Interviewer: We start with a 91-residue minibinder against a DUF2703 domain-containing protein from a Chloroflexota bacterium.

The target is: MRIQLLWYPDCPSHPQAREMLARTLKELGMDATVEEICVQDWDQAREHLFPGSPTFRIDGVDIDEDGAAAMGVALTCRTYDRPGSGFGPLPAKGQLAEAIRRAANL

The starting design is: SRKRRLFYEFLRKFNELSQEFSEKGGGDPEITKIAFKFIHFMYEFFDKNFDDFDKFYKKMDELFEEMKEFHPDFAELFAEAFEEFMELFQQ

The predicted pose of the binder on its target:
């Protein structure tokens, strides 16, 4: 499986997103190709259909498709709607893990 | 929920305004830095059921003044959008 982590320079959540992804893959015993894509301007944001920083895609599919659609193309913070936890700049741990399991057909 | 939908609609409007006023074909670092401050502060407002609206508006006014320094026309349009959002949100 291929995982993309898209981010904007100086995003305060980017180091946490990288760490969350690494930990989740380790806990699931999964190997994945991880590509980090730095989105630097509105041209690149439009090219990638970037809904804000950080964005996780698994095999080209956003882990929160409804949230991505709600944001549209954005060069700012990503907003995740985390069940039971409120809005935030990172997904809930379970959101990322479930998206990875689903892509691995587990 | 209605409040969650209103918040996303506000963020989409903010993104549209930001794109419209960008001078570098895809971003203005000063607007983006202020945007991170606004959005992170808004998360605190939603998560904590913020009861002190005077303190909230004081913080928002400080951020608006910072925005006016770099992009006064953007700040005016953003302030109008934010006022409309707050009016709907408080209903």
């Amino acid at each position: 499986m291929r995982i993309q982590l898209l981010w904007y320079p100086d995003c305060p959540s980017h180091p946490q997103a990288r760490e969350m992804l690494a930990r989740t893959l380790k806990e699931l015993g999964m190997d994945a190709t991880v590509e980090e894509i730095c989105v630097q301007d509105w041209d690149q944001a439009r090219e990638h259909l970037f809904p804000g920083s950080p964005t996780f895609r698994i095999d080209g599919v956003d882990i929160d498709e409804d949230g991505a659609a709600a944001m549209g193309v954005a060069l700012t913070c990503r907003t995740y709607d985390r069940p039971g936890s409120g809005f935030g700049p990172l997904p809930a741990k379970g959101q990322l893990a479930e998206a990875i399991r689903r892509a691995a057909n587990l | 929920s209605r409040k969650r939908r209103l918040f996303y609609e506000f963020l989409r409007k903010f993104n549209e305004l930001s794109q419209e006023f960008s001078e570098k074909g895809g971003g203005d670092p000063e607007i983006t830095k202020i945007a991170f401050k606004f959005i992170h502060f808004m998360y605190e407002f939603f998560d904590k059921n913020f009861d002190d609206f005077d303190k909230f508006y004081k913080k928002m006014d400080e951020l608006f003044e910072e925005m006016k320094e770099f992009h006064p026309d953007f700040a005016e349009l953003f302030a109008e959008a934010f006022e409309e959002f707050m009016e709907l949100f408080q209903q």

How does it sit?

Designer: Two helices face the target. On the first, Arg4 forms a salt bridge with target Asp81, while Tyr8 and Leu11 cover target Met71 and Thr79. On the second, Phe36 lies against target Tyr8, Cys11, Pro12, Thr76 and Cys77. Both helices touch target Phe87. All the structures and binding changes we discuss are computed, and none is measured.

Interviewer: The first candidate changes binder phenylalanine 7 to leucine and tyrosine 8 to phenylalanine. Both originals touch target Phe87, and Tyr8 hydrogen-bonds to target Thr79's backbone.

Designer: It is predicted to bind more weakly, so the starting design remains the incumbent, our best so far. No reliable pose emerges to explain why.

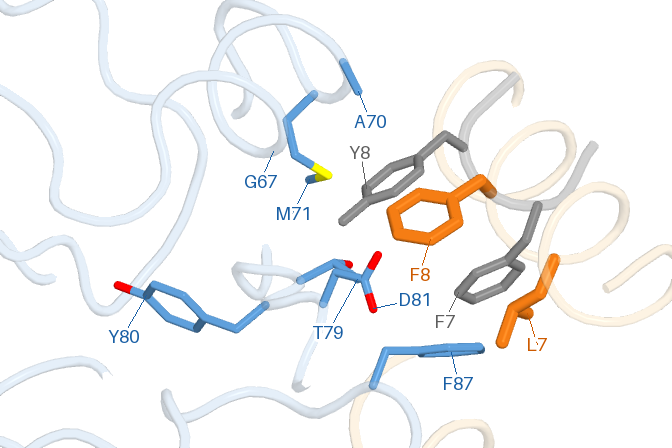
Phenylalanine 7 to leucine and tyrosine 8 to phenylalanine near target Thr79 and Phe87, with old side chains gray, new ones orange and target residues blue. Only one of the repeated predictions is pictured each time, with dashes for its possible hydrogen bonds; the text counts only contacts that most of the models share.

Interviewer: What about tyrosine 43 to arginine with aspartate 47 to asparagine? Tyr43 hydrogen-bonds to target Thr79 and the target's Arg78 backbone; Asp47 only grazes the surface.

Designer: This candidate is predicted to bind much more tightly and becomes the incumbent. Arg43 keeps both bonds, while Asn47 meets target Gly86 and hydrogen-bonds to target Phe87's backbone. An amide can donate a bond that aspartate cannot, which may help, though neither edit is isolated.

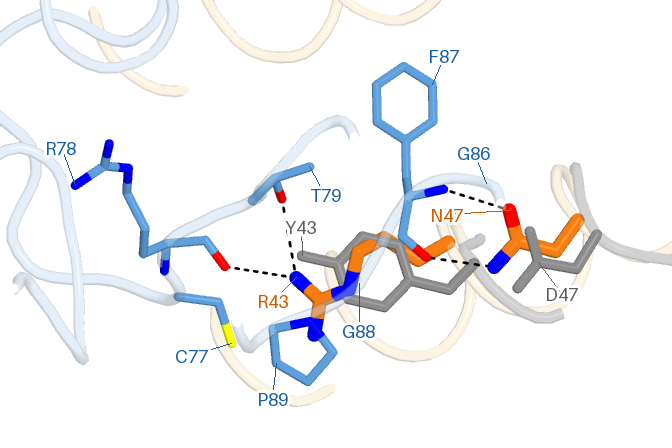
Tyrosine 43 to arginine and aspartate 47 to asparagine beside target Arg78, Thr79 and Phe87.

Interviewer: Take serine 22 to aspartate with arginine 43 to isoleucine. Ser22, in a loop, touches target Trp42 and Arg46; Arg43 makes those two bonds.

Designer: Predicted binding is about level, so the incumbent stays. Ile43 loses both bonds, but Asp22 forms a salt bridge with target Arg46, possibly compensating.

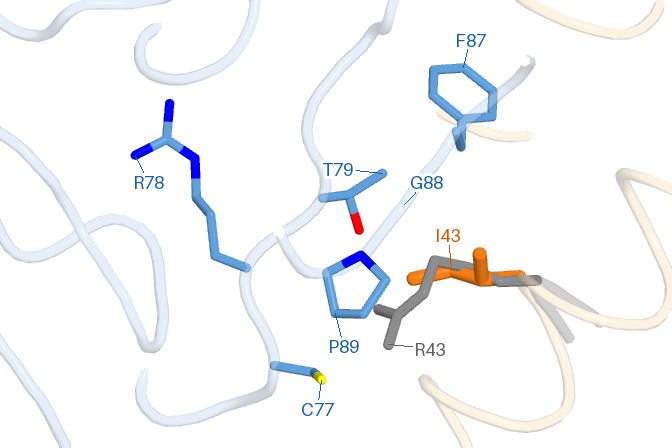
Arginine 43 to isoleucine beside target Arg78, Thr79 and Phe87.

Interviewer: And arginine 12 to lysine with asparagine 15 to alanine? The originals hydrogen-bond to the target backbone from Ala69 to Met71.

Designer: The pair is predicted to bind more weakly. Those bonds disappear and Lys12 hardly reaches the target, probably loosening the first helix's hold.

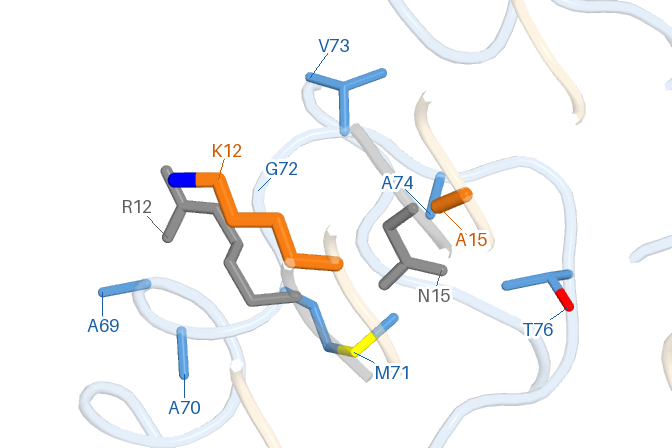
Arginine 12 to lysine and asparagine 15 to alanine near target Ala69, Ala70 and Met71.

Interviewer: Suppose we change phenylalanine 36 to methionine, at the target's Cys11 and Cys77, and arginine 43 to tryptophan, at target Thr79.

Designer: Expected binding barely moves. Met36 covers less of its patch while Trp43 reaches target Cys77, so packing losses and gains may cancel.

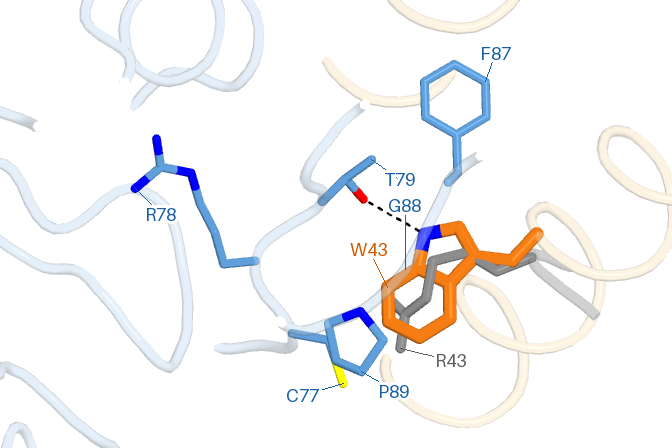
Arginine 43 to tryptophan beside target Cys77, Thr79 and Phe87.

Interviewer: How about serine 18 to phenylalanine with phenylalanine 36 to serine? Ser18 touches target Trp42, and Phe36 covers that cysteine patch.

Designer: That is predicted to bind more weakly. Phe18 adds contact with target Thr76, but Ser36 makes only a hydrogen bond to target Tyr8, probably a poor exchange for the ring's broad packing.

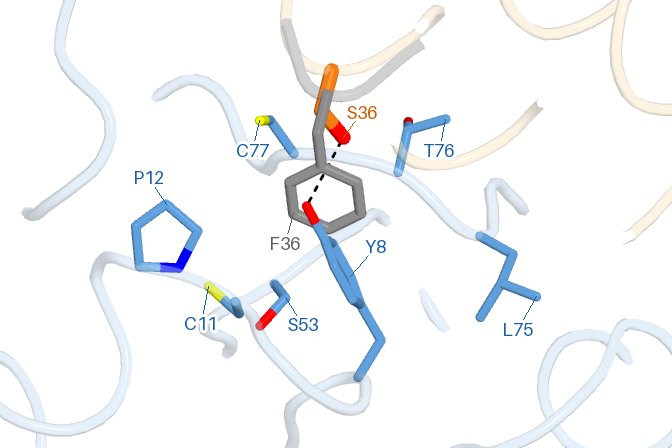
Phenylalanine 36 to serine among target Tyr8, Cys11 and Cys77.

Interviewer: Now serine 22 to leucine with arginine 43 to isoleucine, replacing hydrogen-bond partners of target Arg46 and Thr79.

Designer: Here the design is predicted to bind much more weakly. Both replacements pack without bonding. The earlier Ile43 candidate differs only in having Asp22, which suggests that a polar partner for target Arg46 matters, at least alongside Ile43.

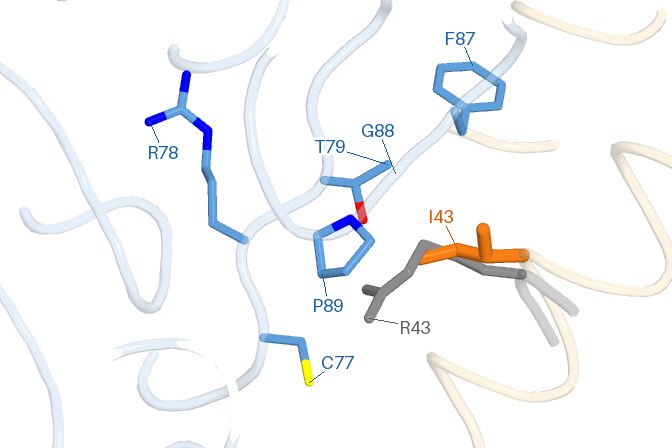
Arginine 43 to isoleucine near target Thr79, Phe87 and Gly88.

Interviewer: What of arginine 4 to glutamine with phenylalanine 36 to leucine? Arg4 pairs with target Asp81, and Phe36 spans the cysteine patch.

Designer: Weaker binding is predicted. The salt bridge becomes a hydrogen bond, and Leu36 touches only target Asp10 and Cys77. Either loss could be responsible.

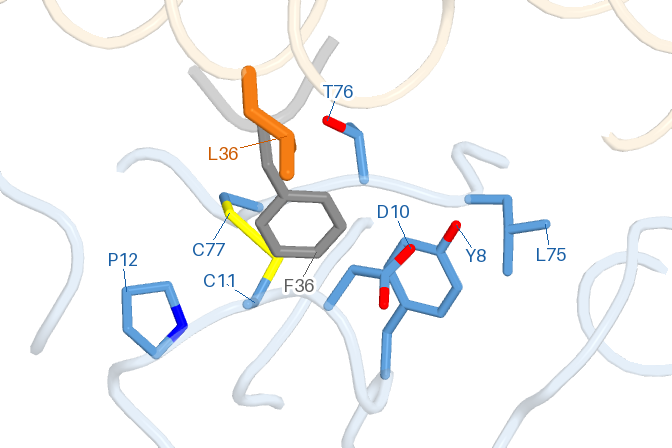
Phenylalanine 36 to leucine near target Asp10, Pro12 and Cys77.

Interviewer: Consider proline 29 to lysine with phenylalanine 36 to tyrosine. Pro29 skims target Tyr8, which Phe36 rests against.

Designer: The prediction is essentially unchanged. Lys29 stays peripheral. Tyr36 loses target Tyr8 and Ser53 but keeps the rest of the patch, apparently enough here.

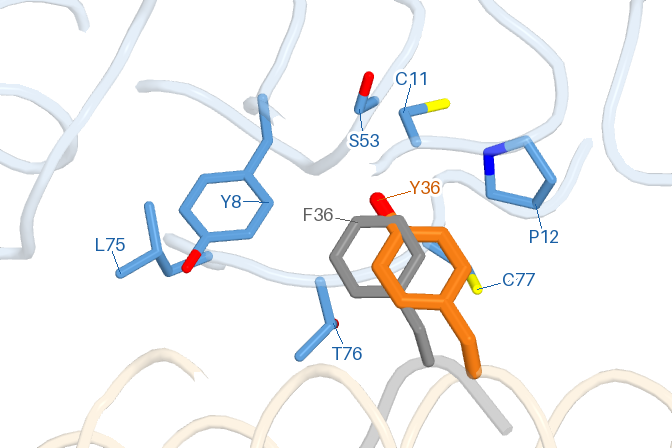
Phenylalanine 36 to tyrosine among target Cys11, Pro12 and Cys77.

Interviewer: Next are isoleucine 39 to valine and arginine 43 to glutamine. Ile39 touches target Cys77; Arg43 bonds to target Arg78 and Thr79.

Designer: Together they give a new incumbent, predicted to bind more tightly. Val39 adds contact with target Thr76, and Gln43 keeps both hydrogen bonds. Smaller side chains may sit more comfortably against this target loop.

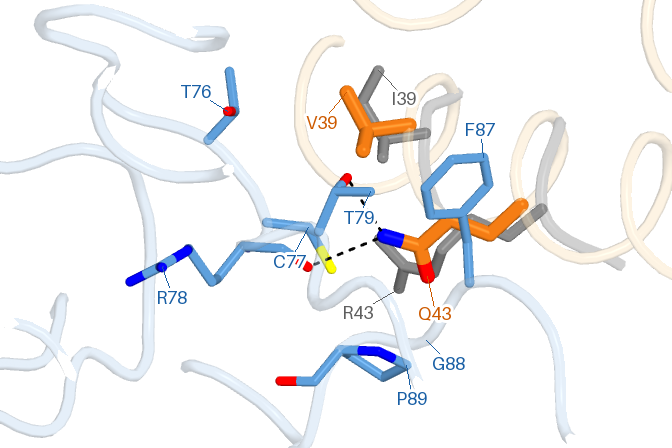
Isoleucine 39 to valine and arginine 43 to glutamine along target Thr76 through Thr79.

Interviewer: And arginine 4 to phenylalanine with phenylalanine 14 to tyrosine? Arg4 still pairs with target Asp81, while Phe14 brushes target Thr76.

Designer: This one is predicted to bind far more weakly. Both new rings gain packing, but the salt bridge goes, suggesting that extra surface cannot replace that charge pair.

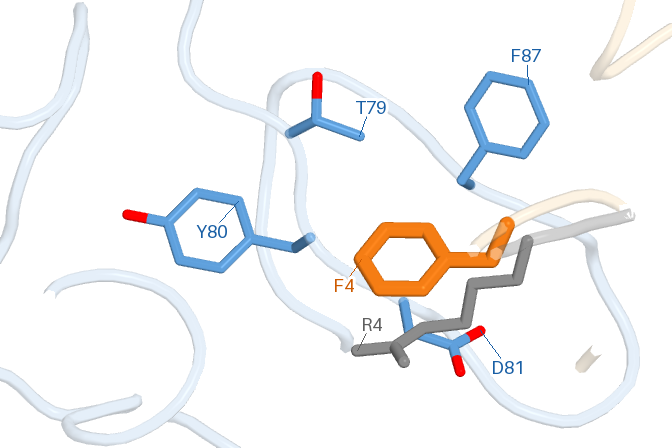
Arginine 4 to phenylalanine near target Asp81 and Phe87, with the old binder overlaid on the new pose.

Interviewer: What happens with tyrosine 8 to phenylalanine and valine 39 to proline? Binder Tyr8 touches target Gly67, Ala70, Met71 and Phe87; Val39 touches target Thr76 and Cys77.

Designer: Modelled binding weakens. Phe8 trades target Gly67 for target Thr79, and Pro39 loses target Thr76. Proline may strain the helix, though the missing hydroxyl could also matter.

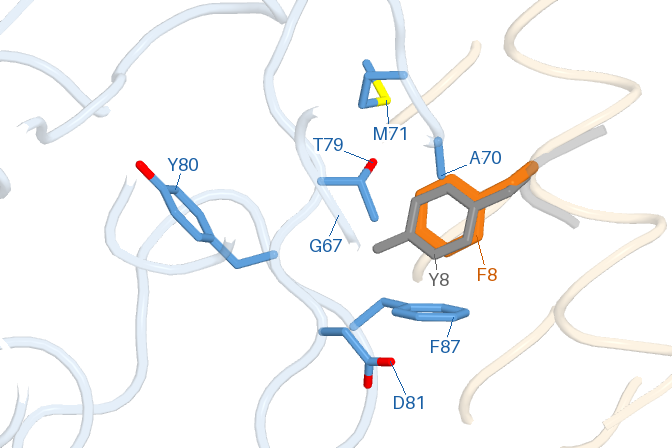
Tyrosine 8 to phenylalanine near target Gly67, Met71 and Thr79.

Interviewer: Then arginine 4 to lysine with tyrosine 8 to histidine, at that same salt bridge and packing site?

Designer: It is predicted to bind about as tightly, and the incumbent stays. Lys4 preserves the bridge, so positive charge seems sufficient. His8 still meets target Ala70 and Phe87.

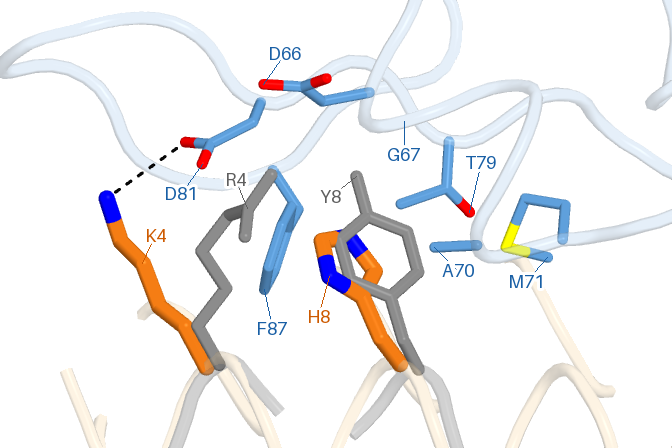
Arginine 4 to lysine and tyrosine 8 to histidine near target Ala70, Asp81 and Phe87.

Interviewer: Take glutamine 19 to glutamate with valine 39 to asparagine. Gln19 lies on target Trp42, and Val39 on target Thr76 and Cys77.

Designer: The candidate is predicted to bind more tightly and takes over as incumbent. Glu19 adds a salt bridge with target Arg46, and Asn39 hydrogen-bonds to target Cys77's backbone. Either new polar pairing may contribute. Gly25 also gains a backbone hydrogen bond to target Asp43.

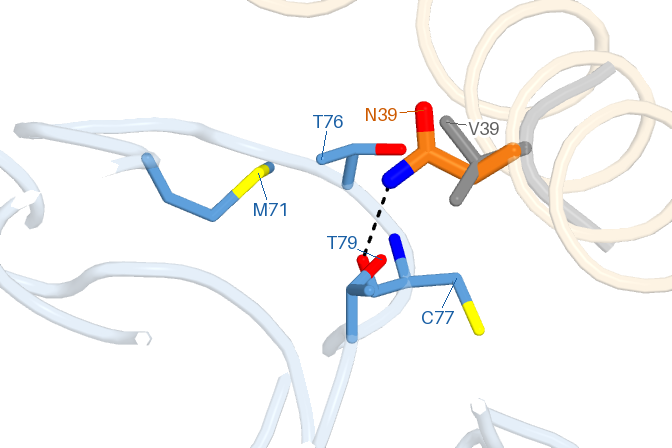
Valine 39 to asparagine beside target Thr76 and Cys77.

Interviewer: How about glycine 25 to arginine, at that backbone bond, with phenylalanine 36 to tyrosine on the cysteine patch?

Designer: Much weaker binding is predicted. Arg25 makes no lasting contact, while Tyr36 packs as it does in the earlier candidate. That casts suspicion on losing the flexible glycine, although the surrounding design differs.

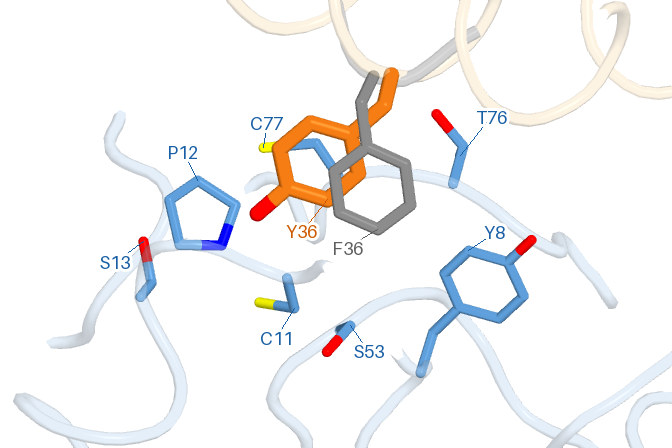
Phenylalanine 36 to tyrosine near target Tyr8, Pro12 and Cys77.

Interviewer: And lysine 33 to arginine with phenylalanine 36 to threonine? Lys33 has no stable target partner; Phe36 covers its usual patch.

Designer: That design is predicted to bind far more weakly. Arg33 finds no partner either. Thr36 hydrogen-bonds to target Tyr8 but packs only against target Pro12 and Cys77, so lost coverage is the likely cause.

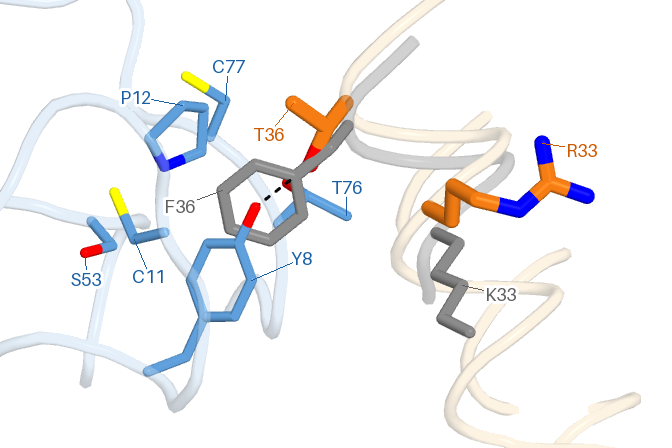
Lysine 33 to arginine and phenylalanine 36 to threonine, with target Tyr8, Pro12 and Cys77.

Interviewer: Consider phenylalanine 7 to tyrosine with glycine 26 to lysine. Phe7 touches target Thr79 and Phe87, and Gly26 grazes target Asp41.

Designer: It is predicted to bind more weakly, despite new backbone bonds to target Trp42. Tyr7 loses target Thr79, and replacing glycine may strain the binder's loop.

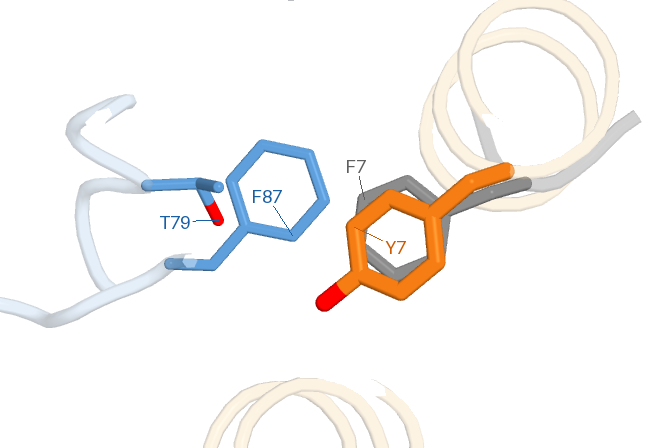
Phenylalanine 7 to tyrosine beside target Thr79 and Phe87.

Interviewer: What about arginine 12 to threonine with threonine 32 to glutamate? Arg12 bonds to target Ala70's backbone; Thr32 rests on target Tyr8 and Leu75.

Designer: Predicted binding drops sharply. The pose is too uncertain for contacts to explain it.

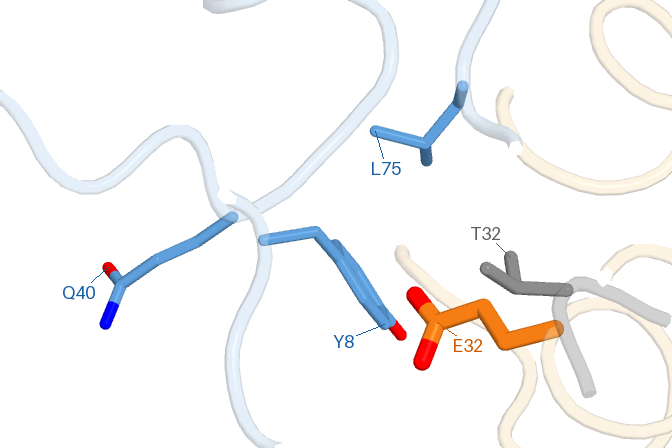
Threonine 32 to glutamate near target Tyr8 and Leu75, with the candidate overlaid on the earlier design's pose.

Interviewer: Now alanine 35 to threonine with asparagine 47 to aspartate. Ala35's backbone bonds to target Thr76, and Asn47 bonds to target Phe87's backbone.

Designer: The pair is predicted to bind much more weakly. Thr35 keeps its bond, while Asp47 exchanges the amide's contacts for a salt bridge with target Arg82. This again suggests that the amide matters, though Thr35's bulk may contribute.

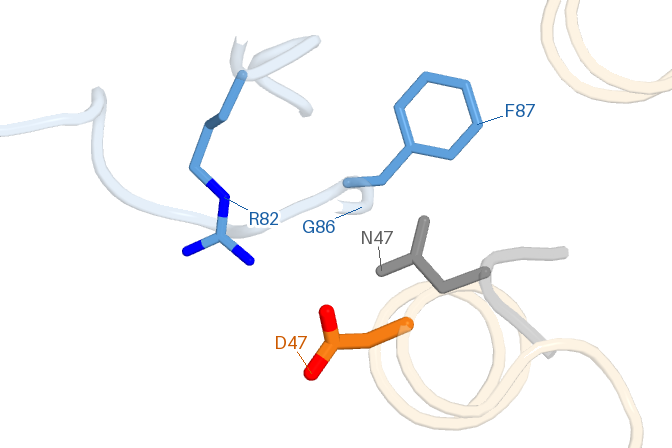
Asparagine 47 to aspartate near target Arg82, Gly86 and Phe87.

Interviewer: Which design comes out best?

Designer: The one carrying glutamine 19 to glutamate, isoleucine 39 to asparagine, tyrosine 43 to glutamine and aspartate 47 to asparagine. It is predicted to bind much more tightly than the start, with a confidently modelled interface.

Its sequence is: SRKRRLFYEFLRKFNELSEEFSEKGGGDPEITKIAFKFNHFMQEFFNKNFDDFDKFYKKMDELFEEMKEFHPDFAELFAEAFEEFMELFQQ

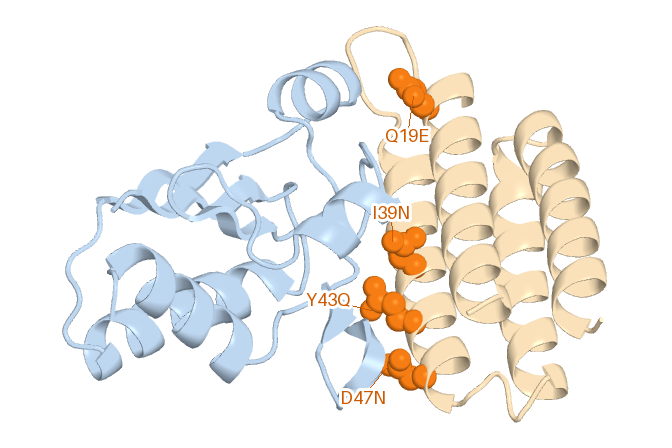
The final complex, with the target pale blue, the binder pale orange and side chains that differ from the start as orange spheres.

Interviewer: So what does this target want from a binder?

Designer: The predictions favor amides at binder positions 39, 43 and 47, hydrogen-bonding to the target backbone at Cys77, Arg78 and Phe87. They also favor a positive charge at position 4 for target Asp81, and a negative one at 19 for target Arg46. Packing comes from a broad side chain, such as phenylalanine, at 36 and rings at 7 and 8.

Because the edits come in pairs, advice on single positions is inference. Still, the predictions lean against small polar residues at 36, leucine at 22, proline at 39, phenylalanine at 8, and replacing Arg12 or the loop glycines at 25 and 26.